The target is an NAD(P)-dependent oxidoreductase from Alphaproteobacteria.

Target sequence: MLNIDGGRINDPIAIDPGELAEACAKRGQLVVQFGRPDAYTPAKLSLLNEACRLAPDSLQVRFYGHYQGAFDATMLRHLPEVRDLGVDCLTKILQEEEVGKLPHLKRLIFGVFEFDQPDFLQTIELHKLGSGPIDVRGAI

Starting nanobody, numbered sequentially along its chain: EVQLVESGGGLVQAGESLRLSCAASGSIYKIESMGWYRQPPGKQREGVAAITPDGETFYAESVKGRFAISKANAKNTVYLQMNSLRPEDTAVYYCKVLTDHGSYWGQGTQVTVSS

Here is the predicted structure of the unmutated complex.
């Protein structure tokens, strides 16, 4: 059973892609979000990726918090189907160029305080293939 | 829904101080972290300072030693003490509040530092 609060699923212990996609269809939109790096693994993200494929217009994946370190964007390699992504970590991102490699990304909320490539937001559109417009908010 | 009310901006001379405040009200979501961003004239918005739930602070290099971020958890309020202001600190300052239900931005307050 999904634990949904305000249209959001926080740090889910397990992901069933079919169950999640069905919930997205019933509710119109859901957000699956992670506040810590130990709340997810490559395997869990791969299951979430399948849900993104099944519910392409109604599922956001959000990473926030990560206060004792940085968000490692190489984890996005396990989410090639994501279309709506939030990187809303006030501290730091590592390997932020991985965001620009997402082939289906349509919407991006990017709220990171520090990142290694200061021109990142300017260059992200140049590396997007097959992506629609990107909605960037809270850019550094 | 969270509403943010910013205050404390204004026109000052170089070397003077200002204190910005931002009070979060409305929906009772868990407020996690808070921060200040600024947009100088003709430039992109940039991070200034952030404070985590545990009270750790982060600063842009250009403001370290001059600016101090703090919070009053009981009031859901974040402050930015800005000392030794310089003309390059001139910008619209925005507070940002991160919650477990998304992030919220204030409408901004103007800070103008004349030489």

Every structure and binding effect described here is predicted by computation, not measured.

## Candidate 1: S33T and T52Y

What happens when two contact residues grow? The starting nanobody is the first parent sequence: its S33 (CDR1) rests against the target's L90, and its T52 (CDR2) against the target's Y67.

Result: Predicted binding is weaker, and the complex cannot be modelled reliably. Crowding is plausible, but either edit could be responsible.

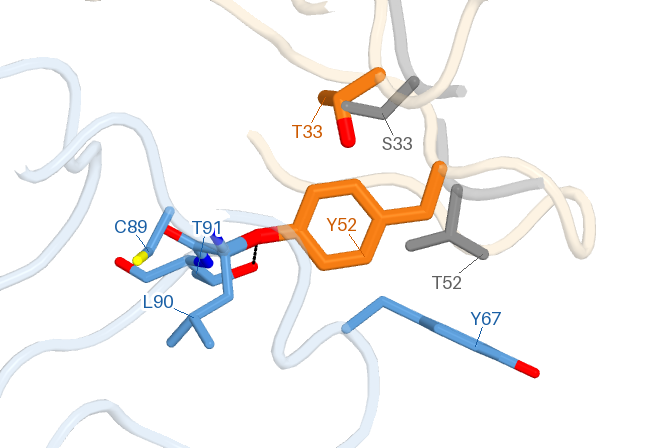
S33T and T52Y near the target's Y67, L90 and T91, with old side chains gray, new ones orange and target residues blue. The close-ups each come from a single predicted structure, whose polar contacts are dashed; the text goes by what most predictions agree on, which may be fewer bonds.

## Candidate 2: S33E and S103P

How do glutamate and proline fare in place of serines? S33 touches the target's L90, while S103 in CDR3 hydrogen-bonds to the target's D88.

Result: The calculation disfavors the pair and finds no dependable binding geometry. Charge beside a leucine may be costly, as may losing the hydroxyl that serves D88.

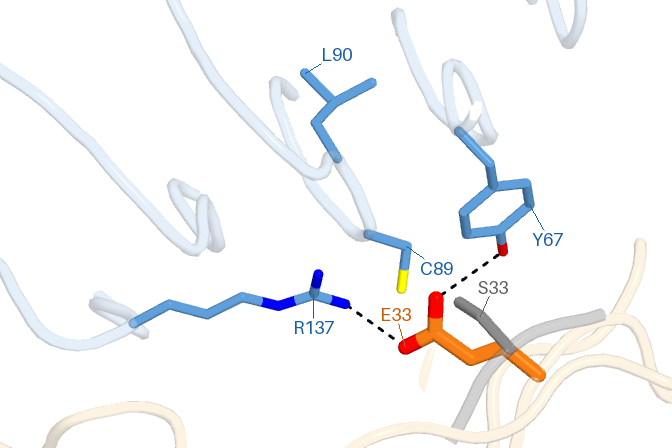
S33E with the target's Y67, L90 and R137.

## Candidate 3: M34I

Does a residue without steady target contacts matter? This edit replaces M34 in CDR1 with isoleucine.

Result: Predicted binding weakens, and the nanobody's placement becomes uncertain. Contacts do not explain this; branching might disturb the packing beneath CDR1.

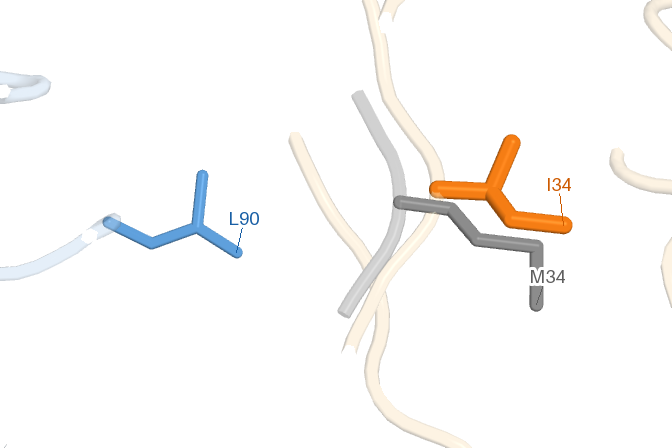
M34I with the target's L90.

## Candidate 4: T99S and D100F

What do a smaller hydroxyl residue and an aromatic ring do in CDR3? T99 and D100 hydrogen-bond through their backbones to the target's R62 and Q33, respectively.

Result: Predicted binding is stronger, and this becomes the parent sequence. Both backbone bonds persist, while F100 adds one to R62 and lies against the target's N10. Elsewhere, the nanobody's Y29 gains packing and a hydrogen bond with the target's D5, and its E32 loses a hydrogen bond to the target's Y67. The ring may cover surface that aspartate could not, though the edits are not separated here.

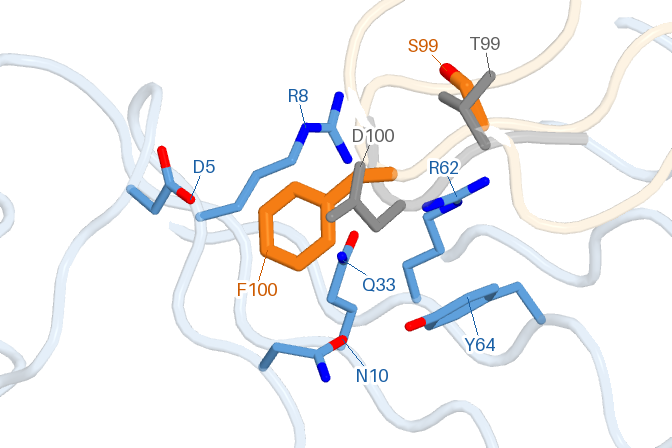
T99S and D100F among the target's D5, R8, N10, Q33 and R62.

## Candidate 5: Y59V and L98Y

What if one tyrosine is removed and another introduced? Y59 in CDR2 has no lasting target contact; L98 in CDR3 sits against the target's D88 and C89.

Result: The pair is strongly disfavored by the calculation, with no reliable complex. Tyrosine may overfill the leucine's space, or valine may support the nanobody's fold less well.

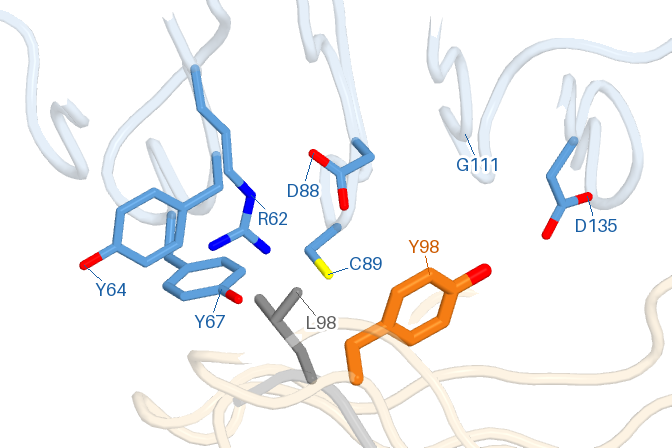
L98Y near the target's R62, Y64, D88 and C89.

## Candidate 6: K96P

What does proline do at the base of CDR3? It replaces K96, which forms a salt bridge with the target's D88.

Result: Predicted binding is much weaker, and the model settles on no clear arrangement. Proline cannot form that bridge and may also distort the backbone.

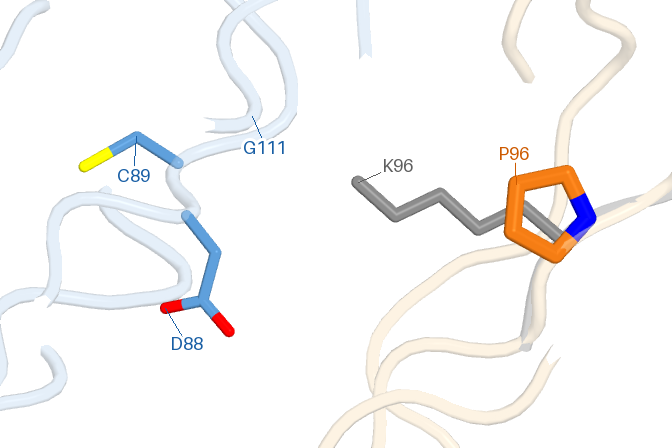
K96P with the target's D88, C89 and G111.

## Candidate 7: K96R and G102K

How does CDR3 respond to bulkier basic residues? K96 pairs with the target's D88, and G102 only grazes the target's R8, R62 and D88.

Result: The calculation heavily disfavors this candidate and cannot place it confidently. Arginine keeps the charge but may not fit, while lysine at 102 could crowd the loop or repel the target's arginines.

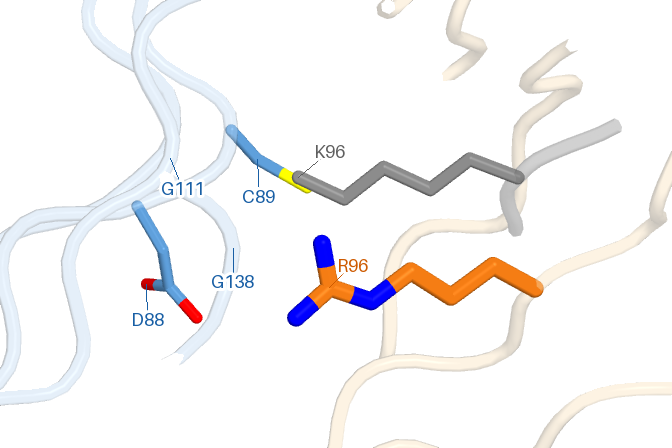
K96R with the target's D88, C89 and G111.

## Candidate 8: F58Y and S99T

What do an added hydroxyl and a restored methyl change? F58 in CDR2 leans on the target's T91, and the backbone of S99 bonds to the target's R62.

Result: Predicted binding is essentially unchanged, so the parent sequence stays. Y58 touches the target's L90 as well as T91, and T99 keeps the backbone bond. The nanobody's A50 also meets L90, and its E32 regains the bond to the target's Y67. Extra contacts evidently need not mean stronger predicted binding.

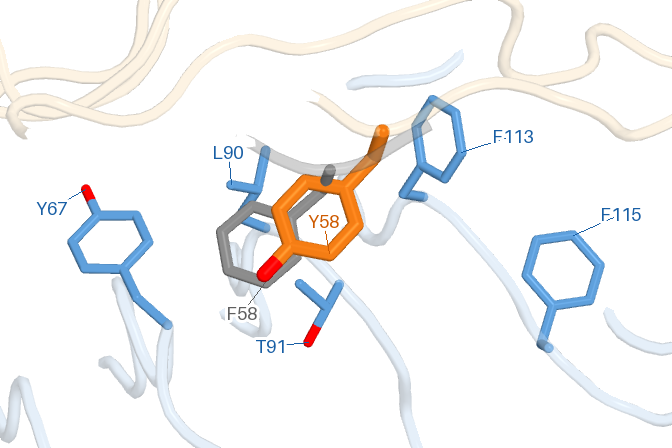
F58Y near the target's Y67, L90, T91 and F113.

## Candidate 9: S99Y

Does side-chain size matter at a backbone contact? Tyrosine replaces S99, whose main chain hydrogen-bonds to the target's R62.

Result: Predicted binding is far weaker, with no trustworthy pose. Since serine and threonine both work, a small side chain may help CDR3 hold its shape.

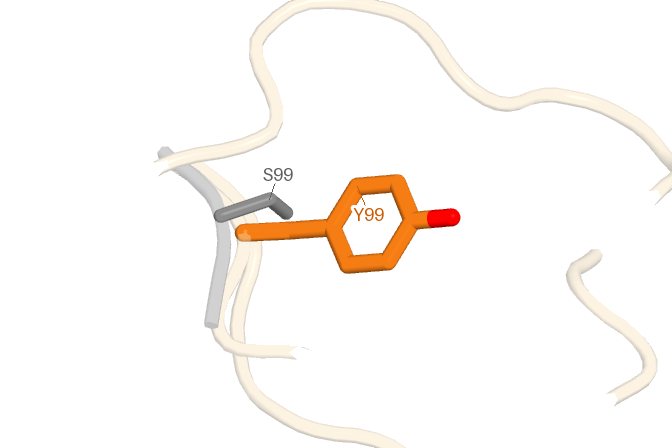
S99Y, with no target residue near enough to draw.

## Candidate 10: F58H and S103G

What follows from a more polar ring and a deleted side chain? F58 contacts the target's T91, and S103 hydrogen-bonds to the target's D88.

Result: The calculation strongly disfavors the combination, leaving its geometry unresolved. Glycine removes the hydroxyl and may loosen CDR3, but histidine could contribute too.

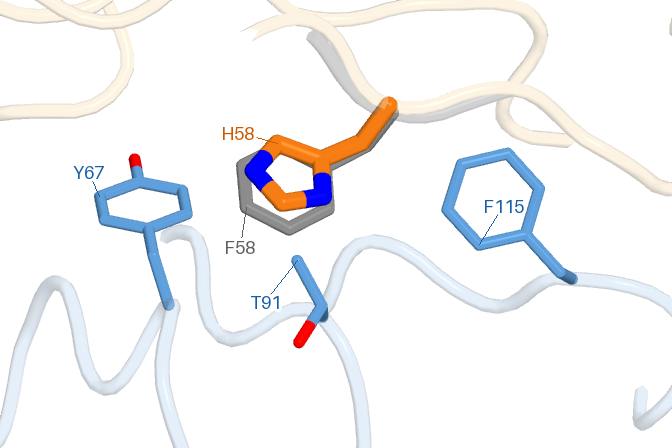
F58H laid onto the parent sequence's pose, near the target's Y67, T91 and F115.

## Candidate 11: F58G and Y59W

Can bulk move one position along CDR2? F58 lies against the target's T91, whereas Y59 makes no consistent target contact.

Result: Much weaker binding is predicted, without a convincing complex. Glycine leaves no side chain to cover T91, and tryptophan may disrupt local packing; their effects cannot be separated.

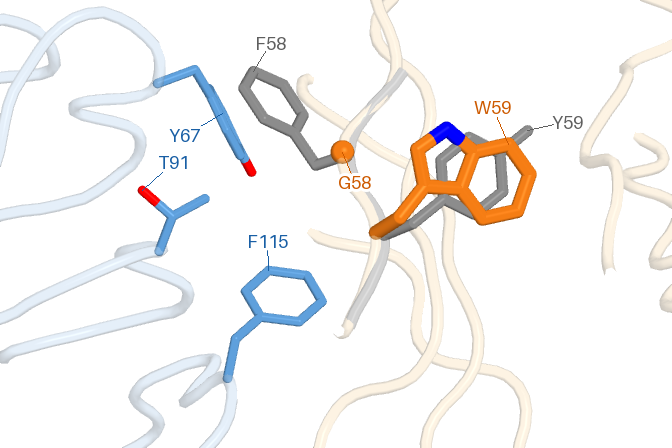
F58G and Y59W laid onto the parent sequence's pose, near the target's Y67, T91 and F115.

## Candidate 12: S99N

Can an amide stand in for a hydroxyl? Asparagine replaces S99, the backbone partner of the target's R62.

Result: This edit is strongly disfavored by the calculation, and the docking is uncertain. Polarity alone seems insufficient: the loop may need the compact shape of serine or threonine.

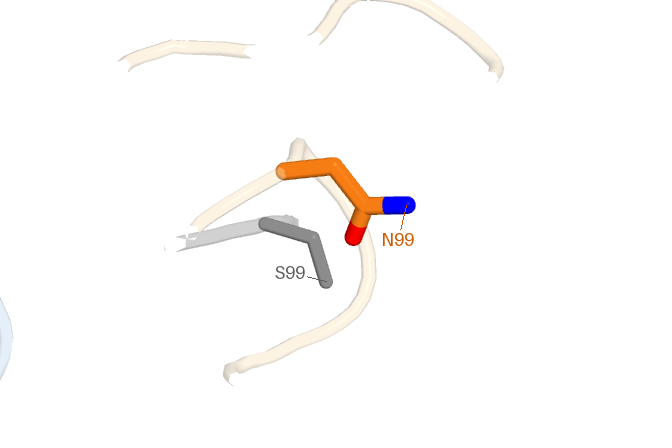
S99N, with no target residue within drawing range.

## Candidate 13: E56Q

What does neutralizing a CDR2 charge do? E56 has no steady contact with the target.

Result: Predicted binding holds about level, and the edit is not kept. Q56 hydrogen-bonds to the target's Q68, but this may merely replace bonds to water.

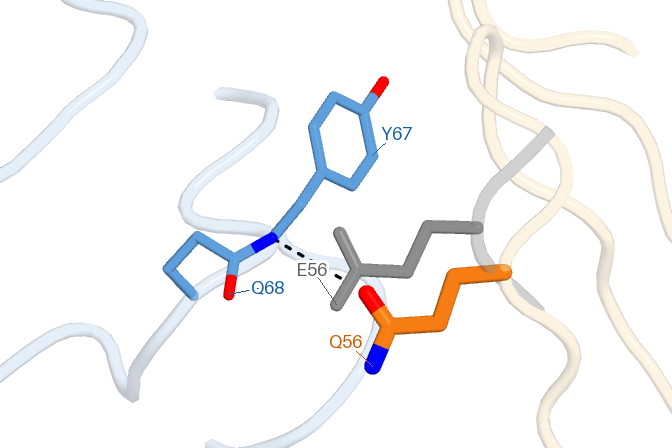
E56Q with the target's Y67 and Q68.

## Candidate 14: Y59L and S103T

How do leucine and threonine behave at these positions? Y59 lacks a regular target contact, while S103 bonds to the target's D88.

Result: Predicted binding is weaker, and no well-defined pose emerges. Threonine retains a hydroxyl, but its methyl may misalign it. Alternatively, losing Y59 may unsettle the nanobody.

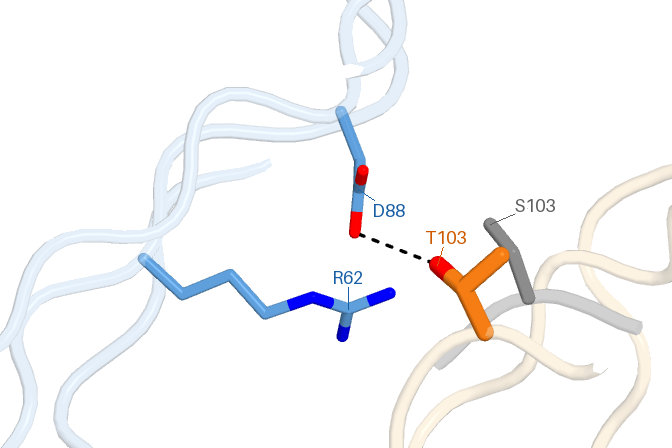
S103T with the target's R62 and D88.

## Candidate 15: H101E

What does an acidic side chain do here in CDR3? H101 hydrogen-bonds through its backbone to the target's R8.

Result: Predicted binding is much stronger, making this the new parent sequence. E101 keeps the same backbone bond. Attraction to the positively charged R8 is a plausible reason, although no salt bridge appears, so contacts alone do not explain the gain.

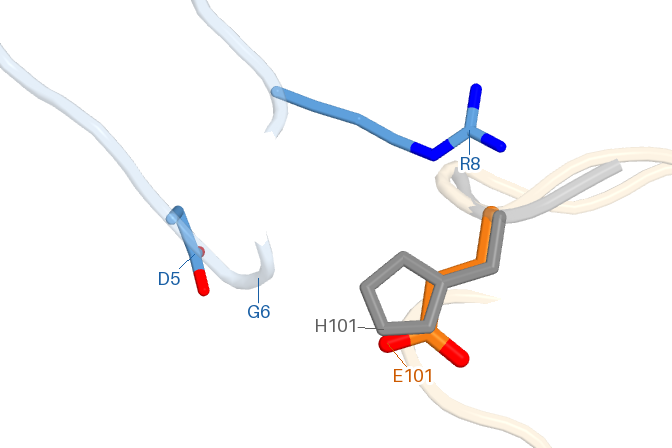
H101E with the target's D5, G6 and R8.

## Candidate 16: F58K

What happens when a flexible, charged chain replaces a ring? In the current parent sequence, F58 touches the target's L90 and T91.

Result: The calculation favors the edit, and it is carried forward. K58 lies against the target's L90 and F113, while the nanobody's W105 loses contact with the target's G138. Lysine's hydrocarbon stem may cover this hydrophobic patch while leaving its charge in water.

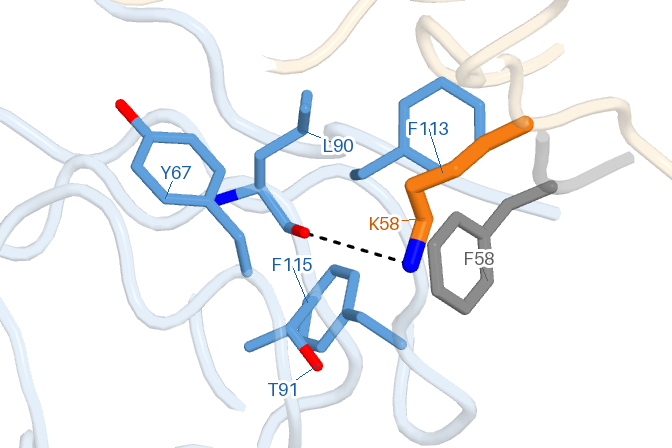
F58K near the target's L90, T91 and F113.

## Candidate 17: S33R

How does a long basic residue fare in CDR1? S33 only brushes the target's Y67 and L90.

Result: Predicted binding drops sharply, and the complex is no longer well defined. Every candidate enlarging this serine has been disfavored, suggesting limited room, though only this one isolates the position.

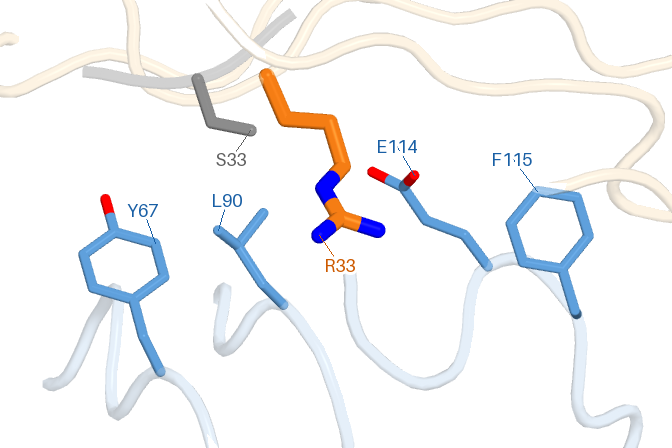
S33R near the target's Y67, L90 and E114.

## Candidate 18: E32L

Does a hydrophobic residue suit a site beside two tyrosines? E32 in CDR1 rests on the target's Y64 and hydrogen-bonds to its Y67.

Result: The calculation strongly disfavors leucine and yields no secure placement. Its side chain cannot hydrogen-bond, so this site probably needs polarity as well as packing.

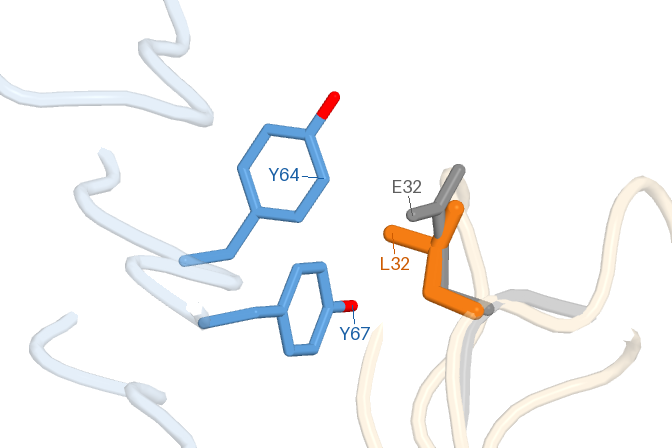
E32L laid onto the parent sequence's pose, beside the target's Y64 and Y67.

## What the predictions favor

The best design is candidate 16, carrying F58K, T99S, D100F and H101E. Its interface is modelled confidently, and its predicted binding is much stronger than the starting nanobody's.

Final sequence: EVQLVESGGGLVQAGESLRLSCAASGSIYKIESMGWYRQPPGKQREGVAAITPDGETKYAESVKGRFAISKANAKNTVYLQMNSLRPEDTAVYYCKVLSFEGSYWGQGTQVTVSS

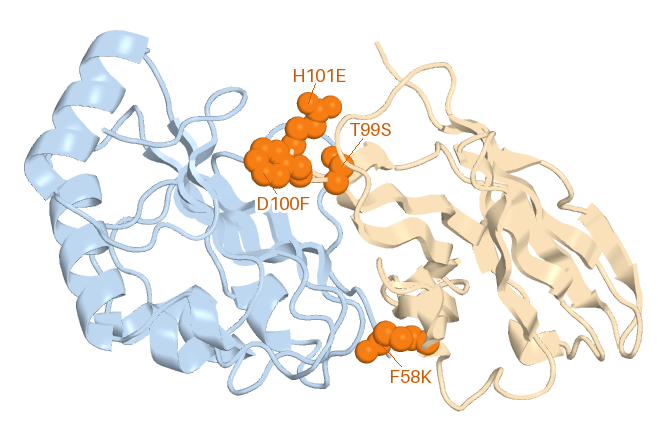
The final complex, with the target pale blue, the nanobody pale orange and changed side chains as orange spheres.

CDR3 carries much of the modelled interface. The backbone of residues 99 to 101 bonds to the target's R62, Q33 and R8. The predictions favor serine or threonine at 99, glutamate at 101 and, tested only alongside another edit, phenylalanine at 100. Around the target's D88, they support keeping the nanobody's K96, L98 and S103: a positive charge, an aliphatic side chain and a small hydroxyl.

The target's L90 and F113 take nonpolar contacts from the nanobody's A50, Y37 and the stem of K58. Its Y64 and Y67 suit the nanobody's polar E32, with T52 and P53 also against Y67. Its D5 pairs with the nanobody's Y29 and K30.

The calculations argue against bulk at nanobody positions 33 and 99, proline at 96, leucine at 32 and isoleucine at 34. Replacing Y59 or S103 also looks risky, although that evidence comes entirely from paired edits.